# Tuning an Antibody Against a Bacillales TIGR04540 Family Protein

The starting design is an antibody Fv that sits across an acidic loop and the flanking helices of its target, a TIGR04540 family protein from Bacillales.

Target: MQVKMFYRTQREVGIIINQIVDAYWDEEICEKGLINQITRLYTNNKDRIYKGNEFTTVLKQQCGKRRLEVVERIINMQQTKQSIHK

Starting design: VH: QVQLVQSGGEVKKPGASVKVSCKASGYTYSPPSMSWVRQAPGQGLEWMGWINEILEAVKYAQKVQGRVSMTIDTHTSTANMELRSLRSDDTAVYYCAKTLGSDNIFTTEGGMDVWGQGTTVTVSS VL: DVVMTQSPLSLPVTLGQPASISCRSSQSLLNSKGNNKLSWFQQRPGQSPRRLIYKASNRASGVPDRFSGSGSGTDFTLKISRVEAEDVGVYYCMQSLQKPRTFGGGTKVEIK

HC and LC mark the antibody's heavy and light chains, and numbering is sequential along each chain. HC Ile54 and Leu55 rest against target Tyr24, while LC Lys37, Lys55 and Arg101 form salt bridges with the loop at target Glu27 and Glu28.

All structures and outcomes here are computer predictions, not measurements. Each step mutates the baseline, the best design so far.

## Step 1

HC Glu56 forms a salt bridge with target Arg73 but lies near target Glu69, and HC Leu100 has no steady contact. What does HC Glu56Arg/Leu100Glu do?

Predicted affinity increases, and both mutations join the baseline. Arg56 lies against target Arg73 despite their like charges, and Glu100 makes no steady contact. The antibody shifts, bringing HC Tyr29 onto target Glu31 and Ile35. A positive charge may suit the neighborhood of Glu69, though neither mutation is tested alone.

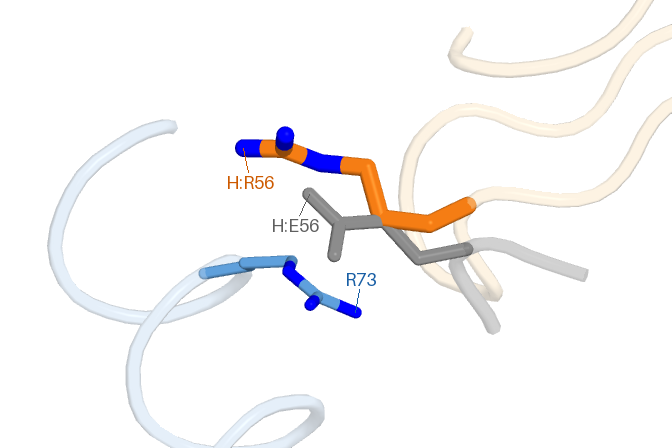
HC Glu56Arg beside target Arg73, with the old side chain gray, the new one orange and the target blue. Throughout, dashed lines are the polar contacts of just the one model drawn; the text follows the consensus of the predictions, so the two can differ.

## Step 2

HC Asn52 hydrogen-bonds to target Tyr24, and LC Lys99 pairs with target Glu27. How does HC Asn52Ile/LC Lys99Asn fare?

It ranks far lower, with no reliable placement on the target. Isoleucine's side chain cannot hydrogen-bond and asparagine carries no charge, so either loss could be responsible.

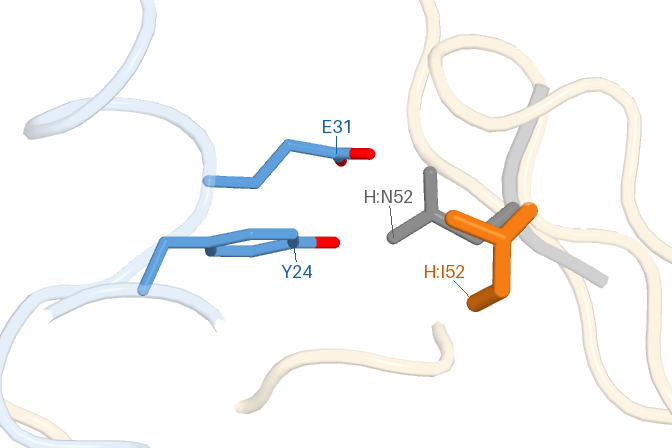
HC Asn52Ile with target Tyr24 and Glu31.

## Step 3

HC Tyr29 touches target Glu31, Lys32 and Ile35, and HC Phe106 touches target Met1. HC Ile54 nestles among target Leu34, Ile35, Val70, Ile74 and Met77, its backbone bonded to target Arg73. What follows from HC Tyr29Asn/Ile54Pro/Phe106Lys?

Predicted affinity decreases sharply, and no dependable complex emerges. Giving up hydrophobic packing across the heavy-chain loops is a plausible cause.

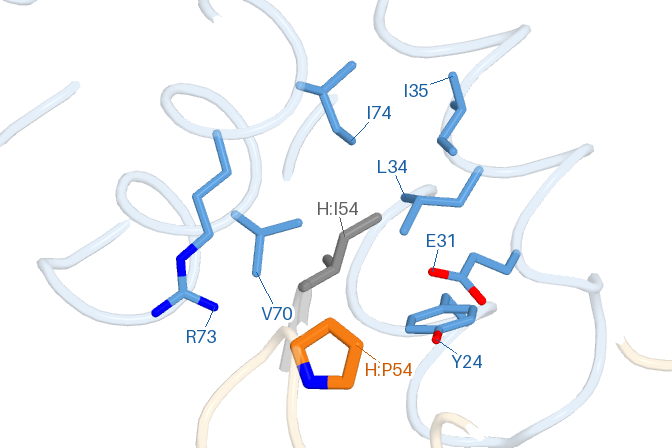
HC Ile54Pro among target Tyr24, Leu34, Ile35, Val70 and Arg73.

## Step 4

HC Ser30 grazes target Met77 and Lys81, HC Ile54 occupies its hydrophobic patch, and HC Thr107 shares a backbone hydrogen bond with target Cys30. Where does HC Ser30Asn/Ile54Pro/Thr107Ile land?

It comes out far behind in the prediction, its position unresolved. Proline, shared with the previous step, may distort the backbone that bonds to target Arg73, but its effect is not isolated.

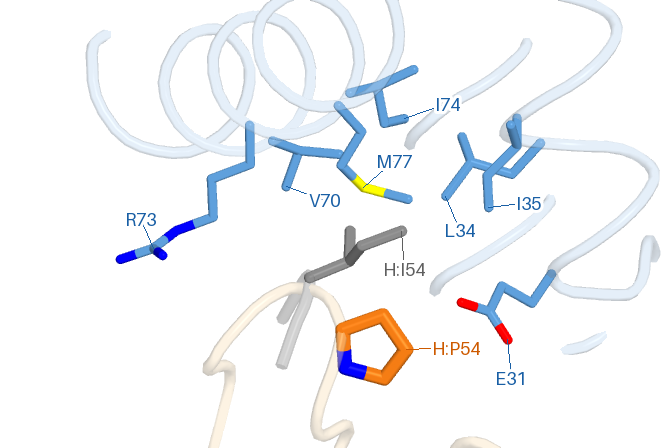
HC Ile54Pro with target Leu34, Ile35, Arg73, Ile74 and Met77.

## Step 5

HC Pro32 rests on target Glu31 and Ile35, HC Gly111 has no regular partner, and LC Lys33 leans on target Glu28. What happens with HC Pro32Glu/HC Gly111Ala/LC Lys33Tyr?

The combination is computed to be favorable and becomes the baseline. In a shifted pose, Tyr33 lies on target Gln19 and hydrogen-bonds to target Asp22, Ala111 meets target Glu27, and the Glu32 backbone bonds to target Glu31. Packing returns between HC Asn52 and Ile54 and target Tyr24. Any of these could contribute.

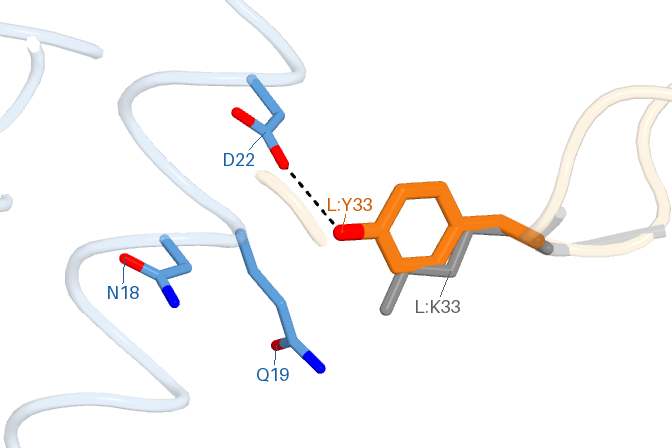
LC Lys33Tyr near target Asn18, Gln19 and Asp22, with the old binder overlaid on the new pose.

## Step 6

HC Tyr27 has no steady contact, HC Tyr29 bonds to target Asn36, HC Leu55 covers target Tyr24, Trp25 and Val70, and LC Tyr33 bonds to target Asp22. What about HC Tyr27Phe/HC Tyr29Phe/HC Leu55Thr/LC Tyr33Glu?

Predicted affinity is much lower, and the placement is uncertain. Threonine probably covers the aromatic patch poorly, while glutamate may be repelled by Asp22.

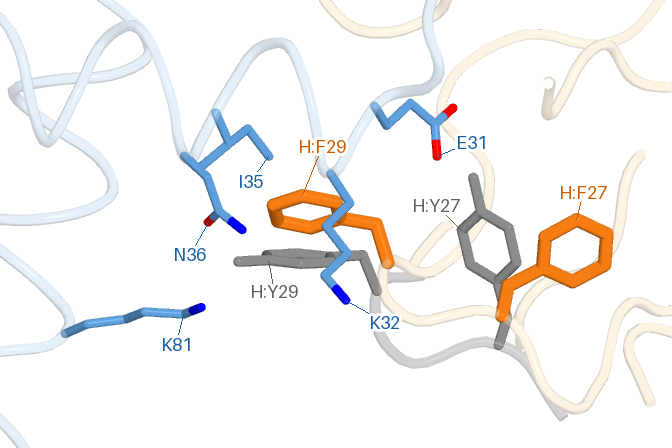
HC Tyr27Phe/Tyr29Phe overlaid on the earlier pose, near target Glu31, Lys32, Ile35 and Asn36.

## Step 7

HC Ser33 hydrogen-bonds to target Glu31, HC Ser102 skims the acidic loop, and LC Lys99 now bonds to the backbone of target Trp25. How does HC Ser33Arg/HC Ser102Ala/LC Lys99Pro compare?

The variant ranks far lower. Arg33 lies on target Tyr24, while Ala102 and Pro99 hold no steady contact. The lost hydrogen bonds likely outweigh the new packing.

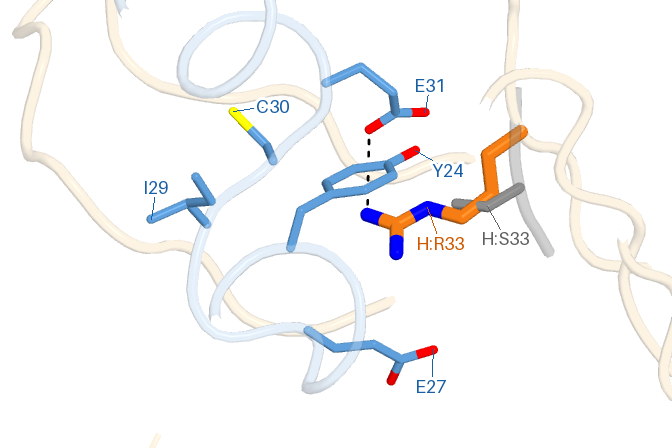
HC Ser33Arg with target Tyr24, Glu27 and Glu31.

## Step 8

HC Arg56 touches target Arg73, HC Lys98 forms a salt bridge with target Glu31, HC Thr99 meets target Glu27, and HC Ser102 brushes the loop. What does HC Arg56Gln/Lys98His/Thr99Tyr/Ser102Trp bring?

Predicted affinity decreases. Yet Gln56 hydrogen-bonds to Arg73, Tyr99 spreads along target Glu27 to Ile29, and Trp102 reaches target Lys32. His98 offers Glu31 only a hydrogen bond, so the missing salt bridge may cost more than these contacts repay.

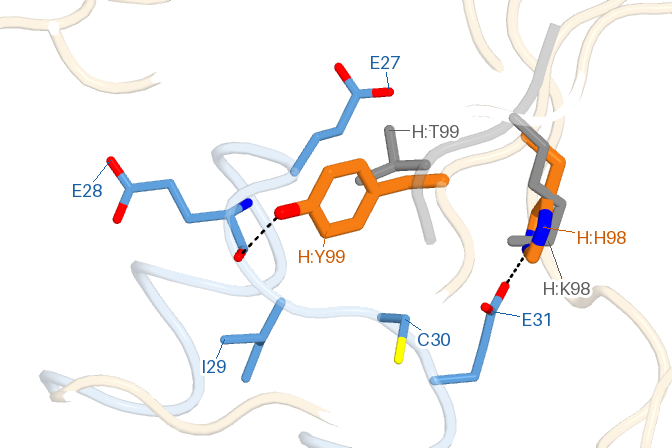
HC Lys98His/Thr99Tyr beside target Glu27 through Glu31.

## Step 9

HC Thr99 touches target Glu27, HC Ile105 sits against target Val3, Gln19 and Ile20, and LC Arg101 engages target Asp26 and Glu27. What is the effect of HC Thr99Val/HC Ile105Thr/LC Arg101Gly?

Predicted affinity is about unchanged, and the baseline stays. All the mutated positions lose their contacts, but the antibody shifts and HC Phe106 settles onto target Cys30 and Lys32, which may compensate.

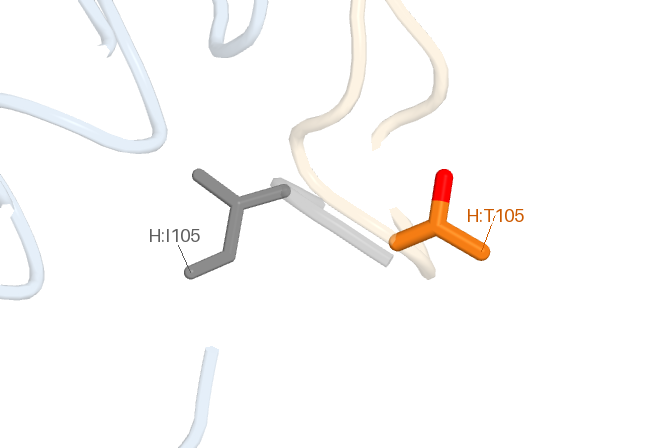
HC Ile105Thr, with the old binder overlaid on the new pose.

## Step 10

HC Ser30 grazes target Glu31, to which the HC Glu32 backbone bonds. HC Thr99 touches target Glu27, and LC Asn31 bonds to target Glu28. How does HC Ser30Thr/HC Glu32Asn/HC Thr99Asn/LC Asn31Asp do?

It comes out ahead in the prediction and is carried forward. Asn99 hydrogen-bonds to the backbone of target Glu27 and Ile29, Thr30 and Asn32 keep the earlier contacts, and HC Tyr27 gains target Cys30. The new bonds and the removal of a charge beside Glu31 may outweigh placing LC Asp31 near target Asp26.

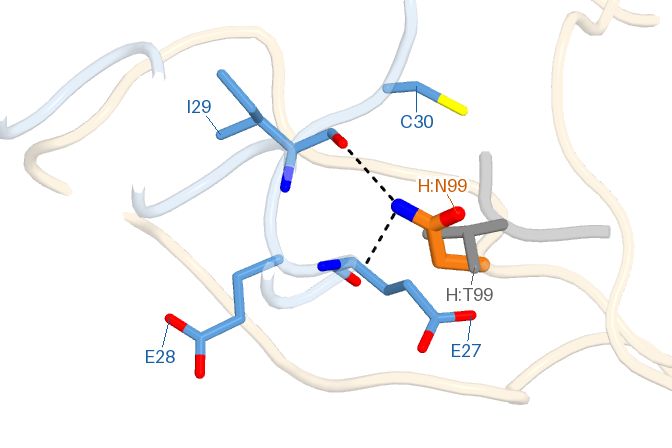
HC Thr99Asn with target Glu27 through Cys30.

## Step 11

HC Ser35 bonds to target Glu27, HC Ile54 lies on target Tyr24 and Leu34, and HC Asn104 bonds to the backbone of target Met1. What comes of HC Ser35Arg/Ile54Ala/Asn104Lys?

The set is computed to be strongly unfavorable, with no trustworthy pose. Alanine may leave a hydrophobic gap, and arginine may be too large for the serine's place.

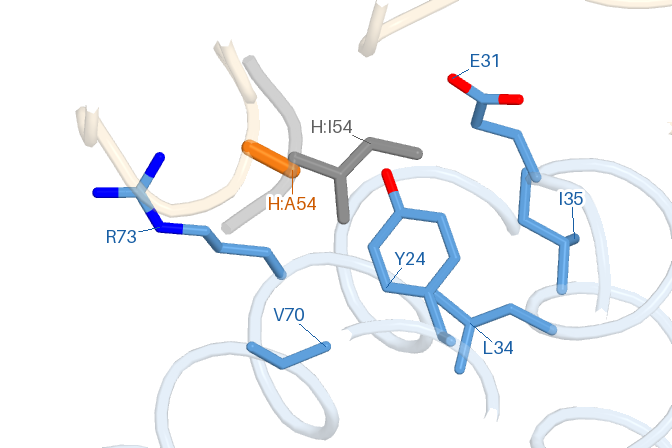
HC Ile54Ala with target Tyr24, Leu34 and Arg73.

## Step 12

Besides its hydrophobic packing, HC Ile54 bonds through its backbone to target Arg73, which HC Arg56 also touches. Where does HC Ile54Arg/Arg56Asn rank?

It ranks far lower. Arg54 only brushes target Tyr24 and Arg73, Asn56 has no steady partner, and HC Leu55 loses target Val70. A charged side chain seems poorly matched to this hydrophobic patch.

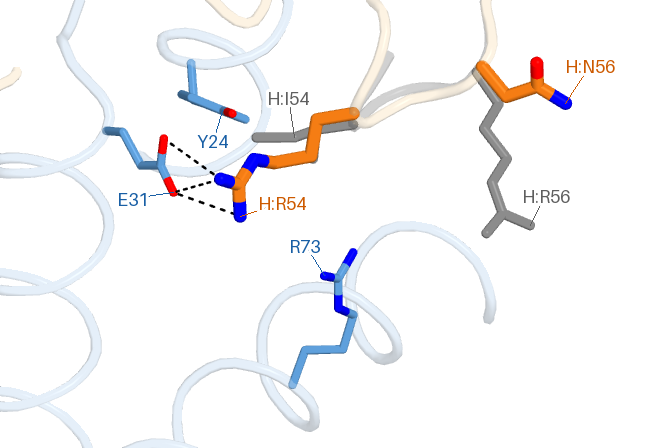
HC Ile54Arg/Arg56Asn near target Tyr24, Glu31 and Arg73, with the old binder overlaid on the new pose.

## Step 13

HC Tyr29 lies along target Glu31, Lys32 and Ile35 and bonds to target Asn36, while HC Glu100 just reaches target Cys30. What does HC Tyr29Phe/Glu100Asp change?

Predicted affinity is lower. Phe29 keeps Lys32 and Ile35 but not the hydrogen bond, Asp100 makes no steady contact, and HC Asn99 loses its bond to target Glu27. The tyrosine hydroxyl may matter, although the shorter acid could share responsibility.

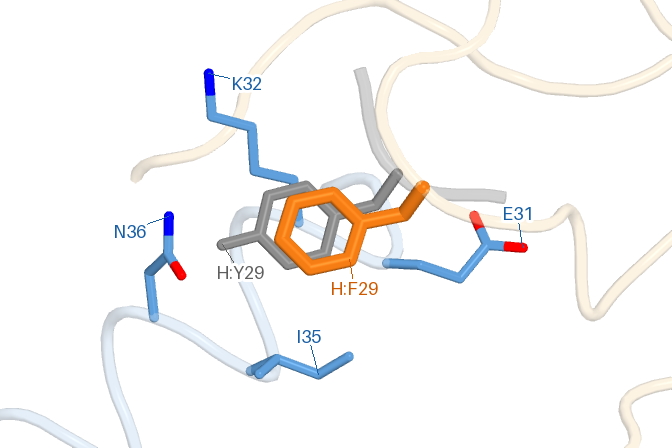
HC Tyr29Phe with target Glu31, Lys32, Ile35 and Asn36.

## Step 14

HC Tyr29, Ser35 and Lys98 make polar contacts with target Asn36, Glu27 and Glu31 respectively, and HC Leu55 covers the aromatic patch. How does HC Tyr29Leu/Ser35Arg/Leu55Met/Lys98Arg fare?

Predicted affinity decreases steeply. Arg35 gains a salt bridge with Glu27 and Met55 extends to target Val21, but the pose shifts, and Leu29 and Arg98 disengage. Losing their hold on the Glu31 helix probably outweighs the gains.

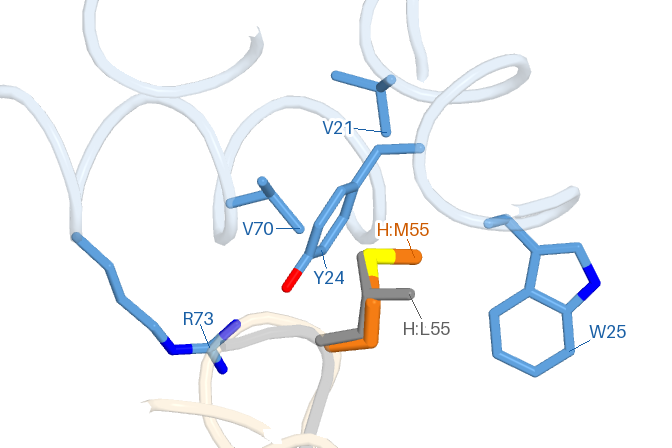
HC Leu55Met with target Val21, Tyr24, Trp25 and Val70.

## Step 15

HC Asn32 contacts target Glu31, HC Arg56 rests on target Arg73, and HC Gly101 grazes target Cys30. What results from HC Asn32Val/Arg56Tyr/Gly101Trp?

The design comes out far behind in the prediction. Each new residue keeps the same partner, so their own contacts do not explain the drop. Elsewhere, HC Tyr27, Thr28 and Tyr29 lose contacts, perhaps because added bulk displaces their loop.

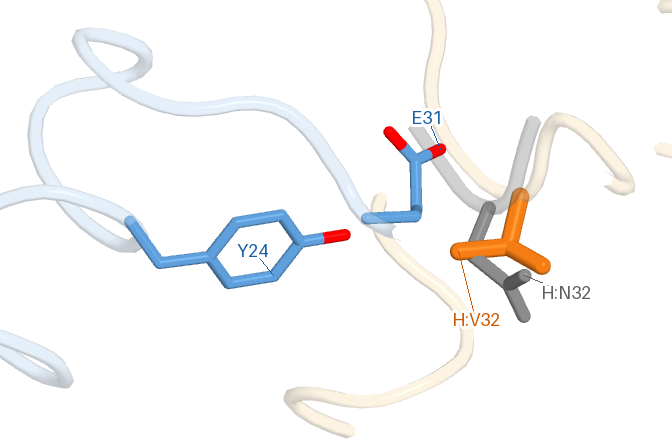
HC Asn32Val with target Tyr24 and Glu31.

## What this target wants

The best design is the baseline from step 10, which combines steps 1, 5 and 10 and has far higher predicted affinity than the start.

Final design: VH: QVQLVQSGGEVKKPGASVKVSCKASGYTYTPNSMSWVRQAPGQGLEWMGWINEILRAVKYAQKVQGRVSMTIDTHTSTANMELRSLRSDDTAVYYCAKNEGSDNIFTTEGAMDVWGQGTTVTVSS VL: DVVMTQSPLSLPVTLGQPASISCRSSQSLLDSYGNNKLSWFQQRPGQSPRRLIYKASNRASGVPDRFSGSGSGTDFTLKISRVEAEDVGVYYCMQSLQKPRTFGGGTKVEIK

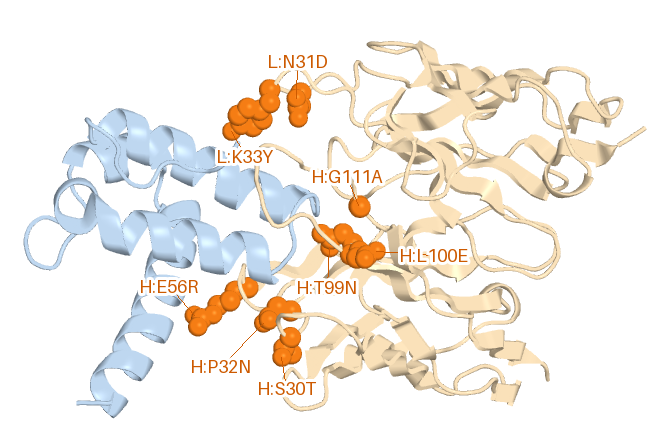
The final complex, with the target pale blue, the binder pale orange and side chains that differ from the start as orange spheres.

Because mutations always come in groups here, single-position preferences are inferences. On the target's hydrophobic patch of Tyr24, Trp25, Leu34 and Val70, the predictions favor branched aliphatic residues at HC 54 and 55, flanked by HC Asn52 and Arg56. Along the acidic loop, they favor small hydrogen-bonding side chains such as HC Ser35 and Asn99, while LC Lys37 and Lys55, never varied, supply countercharge.

On the helices, the favored design meets target Glu31 with HC Ser33 and Lys98, and uses HC Tyr29 and LC Tyr33 both to pack and to hydrogen-bond. The predictions disfavor combinations that put proline, alanine or arginine at HC 54, add bulk at HC 33, 35, 101 or 102, or replace either of those tyrosines.